Biochemist: A single tyrosine marks one end of a long, helical site on MobC, a plasmid mobilization relaxosome protein from Sellimonas intestinalis.

The target sequence is MIPAMNSCKKEKYIGIRLSEKEYQMVKSEAEHDPDCRSKSGTINISKFIRNRVLMPERNAIRVERKMEDLIFQIRKIGINIHQVTRKMDSEFGELSDIQVLKEEQKKIEDLLKELIQLYARR

Our 65-residue minibinder starts as SSKSLSELIKEIAKKDEEIEKLMSSAIAQYKALIKVSGGKESKSLEKKVAKLEKVKKEYVELMNS

Backbone model:
């Protein structure tokens, strides 16, 4: 919180209506934003909406950081696939080498799905 | 020192290109691994590559929309 910039009163009200599906989508996203969670665990949906609309840099930073995580994981699996391929060519490959690649791929799939959801909602 | 929205958008676009390149390279490496893998492992990897290709296509389509 920036004290000098947080002194303005919120004098205007805007009401919106959401379908049940739209509401559950907004609620689910707000639940994963630590800035919108109180100490009691209550979710501040109004703050979530305000942050997304009024502070677009915060959303862009979140997207960019998730992309950095994805780039790291893709580079890691690429190195490991290459190493496993050399082991298989030399007849030293093991089943556990393949299983590690499957676990690493799961992380990449999950990150891609998260980015697809964030990117589609822009 | 903080980045503007315009700078962040440019960085995101650059990372989108890098992700597409890296994904294509990883898929190609998987296909090479499949060729040297035998039996049950080869089939299991083929299923994993197909799933990864599907998710990559969904991501790339959103980048281009």
């Amino acid at each position: 919180m920036i004290p000098a910039m947080n002194s303005c009163k919120k004098e205007k009200y805007i009401g919106i209506r959401l379908s049940e599906k739209e509401y559950q989508m907004v609620k689910s996203e707000a639940e994963h934003d630590p800035d919108c969670r109180s100490k009691s665990g209550t979710i501040n949906i109004s703050k979530f909406i305000r942050n997304r609309v009024l502070m677009p840099e915060r959303n862009a930073i979140r997207v960019e950081r998730k992309m950095e995580d994805l780039i790291f994981q893709i580079r890691k699996i690429g190195i490991n696939i290459h190493q496993v391929t050399r082991k298989m060519d030399s007849e030293f490959g093991e089943l556990s080498d393949i299983q590690v690649l499957k676990e690493e791929q799961k992380k990449i799939e999950d990150l891609l799905k998260e980015l697809i959801q964030l990117y589609a909602r822009r | 020192s903080s980045k503007s929205l315009s700078e962040l958008i440019k960085e995101i676009a650059k990372k989108d290109e890098e992700i597409e390149k890296l994904m294509s390279s990883a898929i190609a490496q998987y296909k090479a691994l499949i060729k040297v893998s035998g039996g049950k492992e080869s089939k299991s990897l083929e299923k994993k590559v197909a799933k990864l290709e599907k998710v990559k296509k969904e991501y790339v389509e959103l980048m281009n929309s």

Structural biologist: Its two helices lie along a hydrophobic strip edged with charges. All structures and binding changes here are computed, with nothing measured at the bench. Each variant is compared with the parent sequence, the best design up to that point.

Biochemist: What does K15->R do in the binder's first helix?

Structural biologist: It brings a large predicted loss. K15 lies against target M67, E68 and I71 and forms a salt bridge with E64, whereas the variant cannot be placed reliably. Arginine keeps the charge, so its broader tip may be the problem.

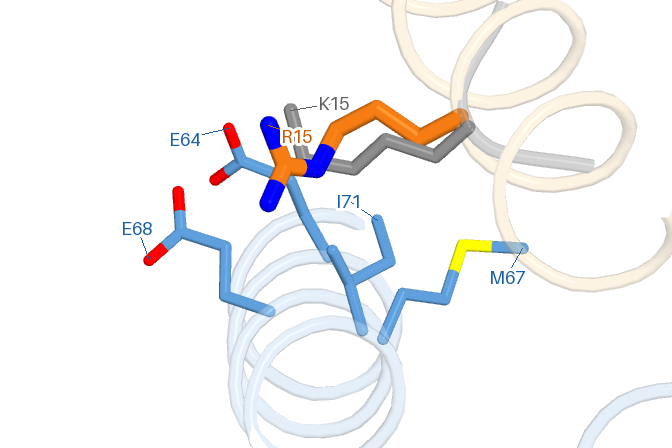
K15->R overlaid on the parent pose, with the old side chain gray, the new one orange, and target E64, M67, E68 and I71 blue. The close-ups each come from a single predicted structure, whose polar contacts are dashed; the text follows the consensus of the predictions, so the two can differ.

Biochemist: And L22->P/L33->M, further along that helix?

Structural biologist: The pair is predicted to be strongly deleterious, leaving no dependable complex. L22 normally meets target I71, I74 and R75, while L33 meets I81, V84, T85 and M88. Proline probably disrupts the helix, but methionine could contribute too.

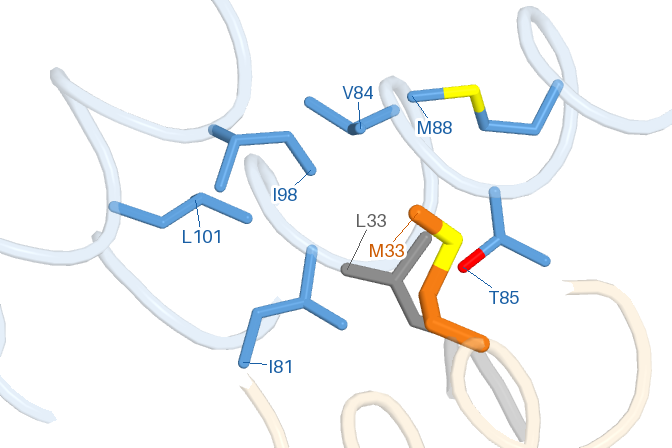
L33->M overlaid on the parent pose, near target I81, V84, T85 and M88.

Biochemist: What about L22->M alone?

Structural biologist: The predicted effect is sharply negative, and the binder's position becomes uncertain. Methionine is hydrophobic too, so I infer that target I71, I74 and R75 suit leucine's compact, branched shape.

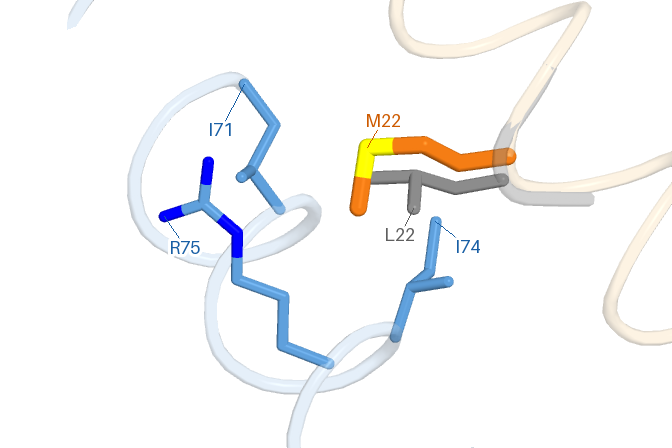
L22->M beside target I71, I74 and R75.

Biochemist: How does M23->F/Y30->N fare?

Structural biologist: It is predicted to be very damaging, with no trustworthy placement. In the first helix, M23 touches target I74 and L112, while Y30 covers I77 and I81 and hydrogen-bonds to Q105 and the L101 backbone. Phenylalanine might crowd its neighbors, or asparagine might fall short of tyrosine's partners.

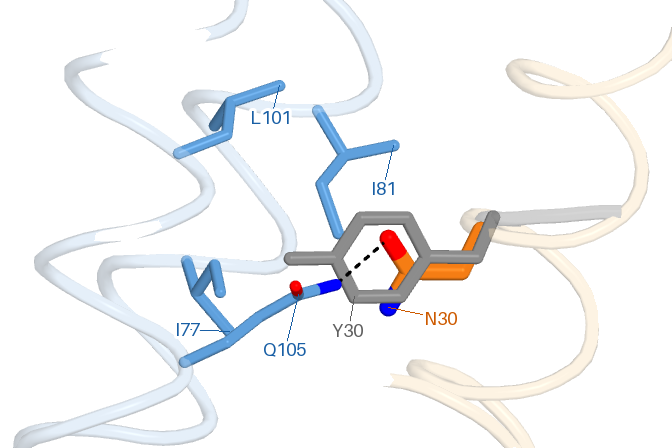
Y30->N with target I77, I81, L101 and Q105.

Biochemist: And I19->R, midway along the first helix?

Structural biologist: That gives a large predicted loss and an unresolved interface. I19 nestles among target M67, L70 and I71, where burying a charge is probably costly.

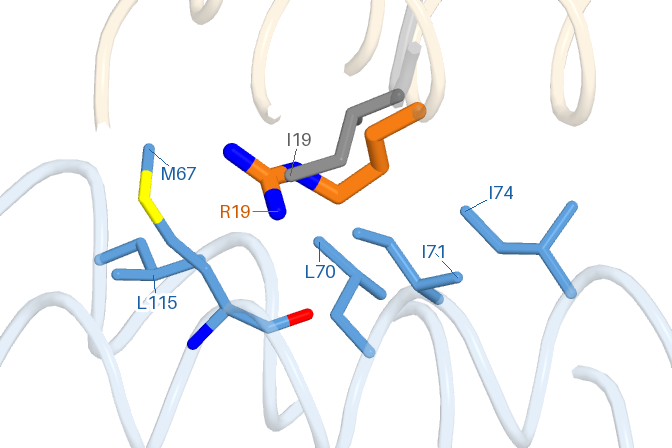
I19->R superimposed on the parent pose, near target M67, L70 and I71.

Biochemist: In the second helix, what does E58->D do?

Structural biologist: It is predicted to be neutral. Either acid only grazes target I116, which may explain the indifference. Binder Y30 loses its hydrogen bond to the target's L101 backbone at no evident cost. The parent sequence stays.

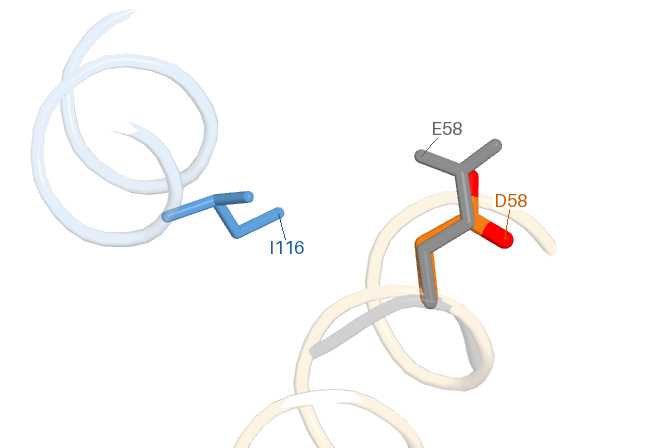
E58->D next to target I116.

Biochemist: What about K15->N/A26->F in the first helix?

Structural biologist: It is predicted to be deleterious, and its contacts are uncertain. Asparagine cannot replace lysine's salt bridge to target E64, and phenylalanine may be too big where A26 skims target I74, I77 and I81. Either could be responsible.

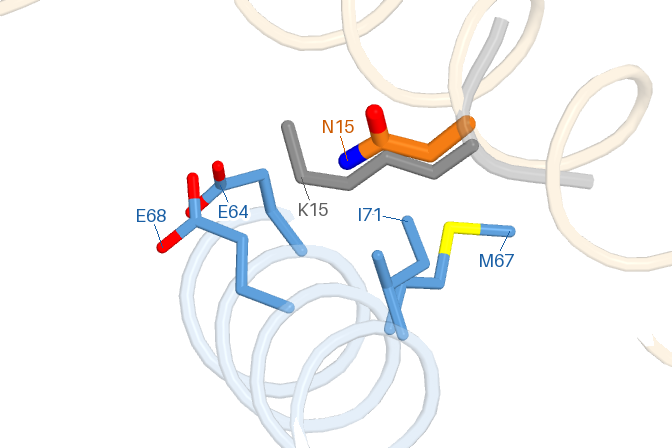
K15->N with target E64, M67, E68 and I71.

Biochemist: And nearby Q29->L?

Structural biologist: It is predicted to be tolerated, but is not kept. Both side chains rest on target G78 and I81, so extra hydrophobicity seems to add little here.

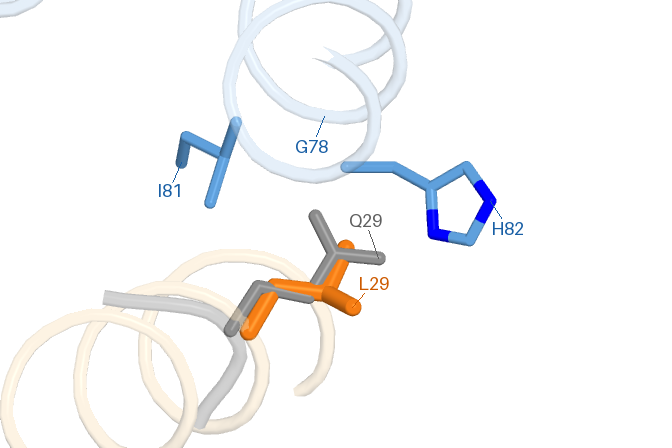
Q29->L beside target G78, I81 and H82.

Biochemist: What happens with E18->R/E41->A, one substitution in each helix?

Structural biologist: The predicted effect is strongly negative, with no convincing arrangement. E18 touches target I71 and forms a salt bridge with R75, so arginine could turn attraction into repulsion. Alanine may also forfeit E41's contact with target L95, and the two effects cannot be separated.

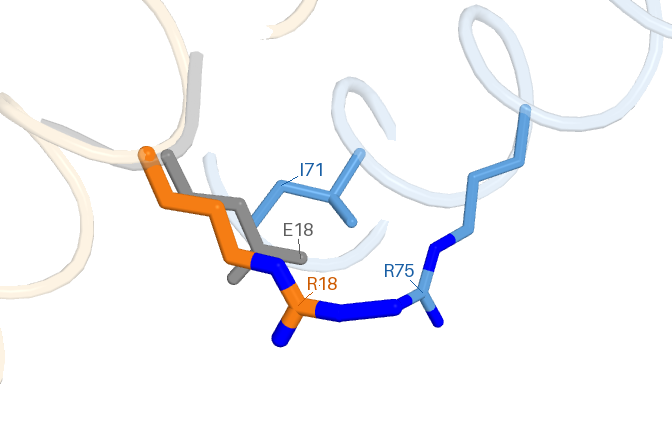
E18->R with target I71 and R75.

Biochemist: And I19->W/L52->K?

Structural biologist: There is a heavy predicted loss, and the new contacts cannot be trusted. Tryptophan may overfill the space by target M67, L70 and I71. Meanwhile, lysine puts a charge in the second helix where L52 leans on target Q105.

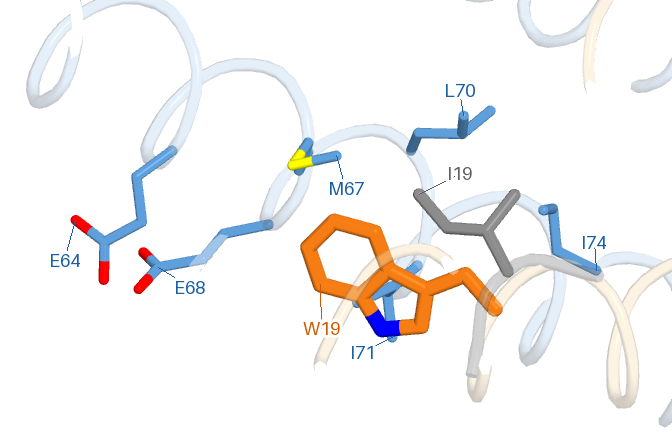
I19->W overlaid on the parent pose, near target M67, L70, I71 and I74.

Biochemist: How about I12->L/L22->I, both in the first helix?

Structural biologist: They are predicted to be highly damaging together, with no well-defined complex. I12 fits against target A60, V63, E64 and M67, and L22 against I71, I74 and R75. Both substitutions preserve size but move a branch, suggesting that shape matters at one position or both.

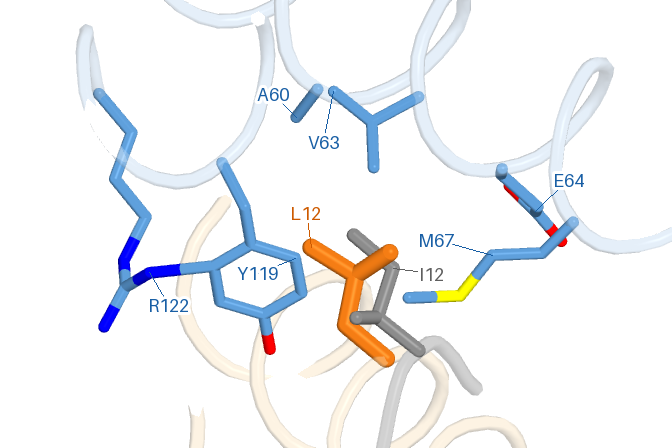
I12->L among target A60, V63, E64 and M67.

Biochemist: What does L62->V do, near the binder's C-terminus?

Structural biologist: It brings a large predicted gain and becomes the parent sequence. Valine retains leucine's contacts with target I116 and Y119, and binder V55 now reaches target K113. A shorter side chain may let the second helix settle better, though the contacts hardly explain so large an effect.

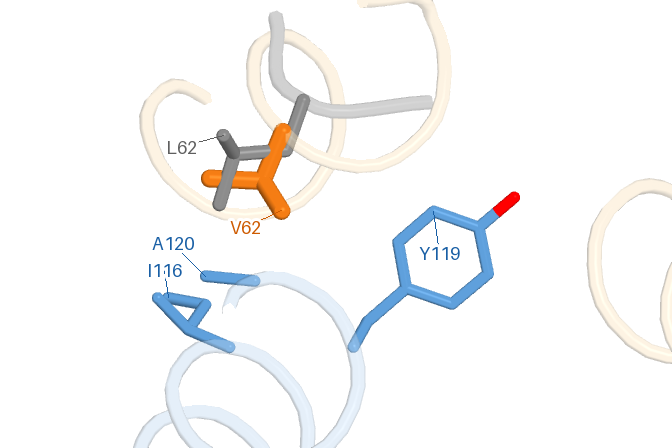
L62->V beside target I116, Y119 and A120.

Biochemist: And K48->Q/K51->A in that same helix?

Structural biologist: The pair is predicted to be beneficial and is carried forward with V62. Q48 still touches target K102 and keeps a backbone hydrogen bond with Q105, although it packs less against Q105. A51 gives up the salt bridge to target E109.

Elsewhere, binder Q29 gains a hydrogen bond to the target's G78 backbone, while binder S44 loses its bond to K102 and V55 its contact with K113. Removing K51 may relieve repulsion from target K113, its neighbor in the starting model, but neither substitution can be credited alone.

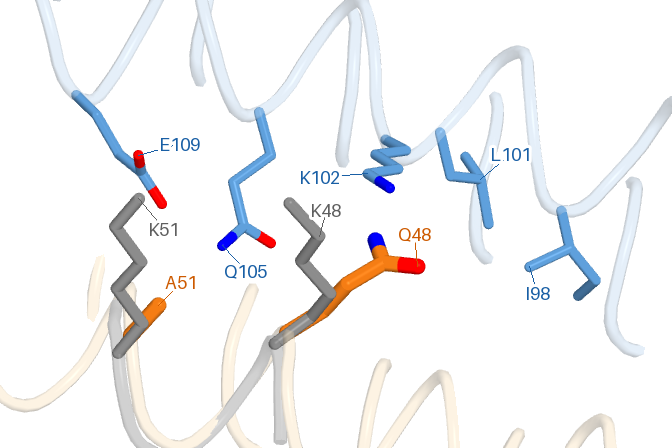
K48->Q/K51->A with target K102, Q105 and E109.

Biochemist: What about L45->I, earlier in the second helix?

Structural biologist: It is predicted to be neutral, so leucine stays. Both isomers contact target I98, which apparently accepts either shape. Binder L8 also loses its contact with target E64.

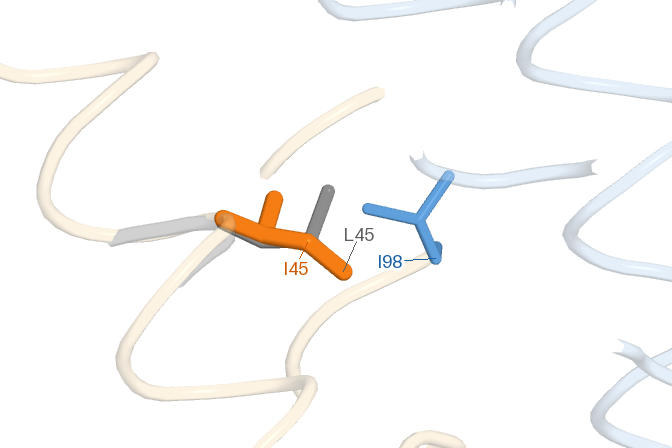
L45->I next to target I98.

Biochemist: And L8->T/Q48->M, across both helices?

Structural biologist: Little change is predicted, and neither is kept. T8 preserves leucine's contacts with target A60, I61 and E64. M48 retains glutamine's interactions and adds target L101, while binder K3 gains a salt bridge to E64. Added contacts need not improve predicted binding.

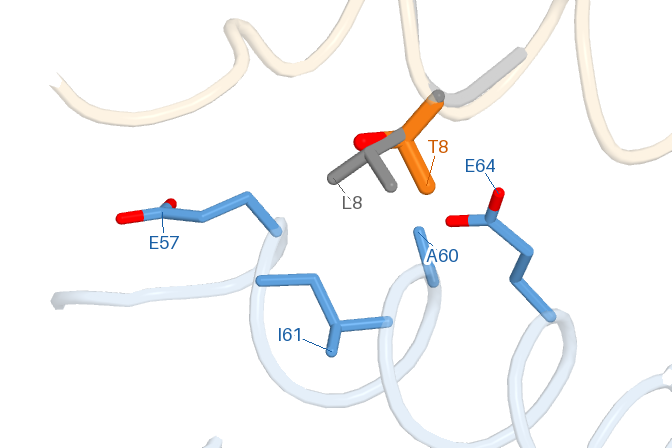
L8->T with target E57, A60, I61 and E64.

Biochemist: What does E58->S do?

Structural biologist: It is predicted to be tolerated, without displacing the parent sequence. E58 now rests against target I116, whereas serine only brushes it. Together with the aspartate variant, this suggests the position contributes little.

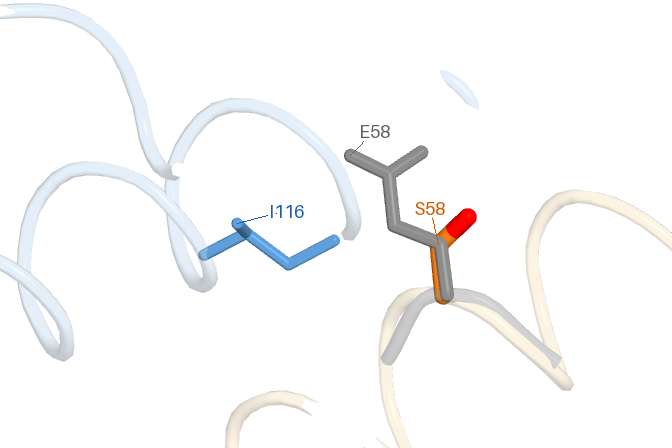
E58->S near target I116, with the parent binder overlaid on the new pose.

Biochemist: Which design comes out best overall?

Structural biologist: The one carrying K48->Q/K51->A/L62->V, with a confidently modelled interface and a large predicted gain over the start.

Its sequence is SSKSLSELIKEIAKKDEEIEKLMSSAIAQYKALIKVSGGKESKSLEKQVAALEKVKKEYVEVMNS

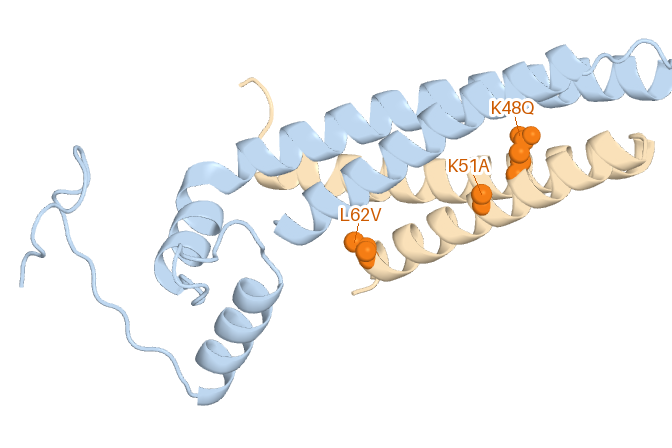
The final complex, with the target pale blue, the binder pale orange and K48->Q/K51->A/L62->V as orange spheres.

Biochemist: So what does this target want from a binder?

Structural biologist: The predictions favor branched hydrophobic side chains on the first helix, particularly I19 and L22 against the target's M67 to I74 stretch, with K15 beside target E64 and E68. Binder I12, M23, L33, aromatic Y30 and acidic E18, facing target R75, also look worth keeping, though their evidence comes from paired substitutions.

On the second helix, they favor a compact valine at 62 against target I116 and Y119, and uncharged Q48 and A51 together. Binder positions 8, 29, 45 and 58 appear more permissive. They argue against charge at 19, probably against proline within the helix or a positive residue facing R75, and against assuming that similar side chains are interchangeable at 15 and 22.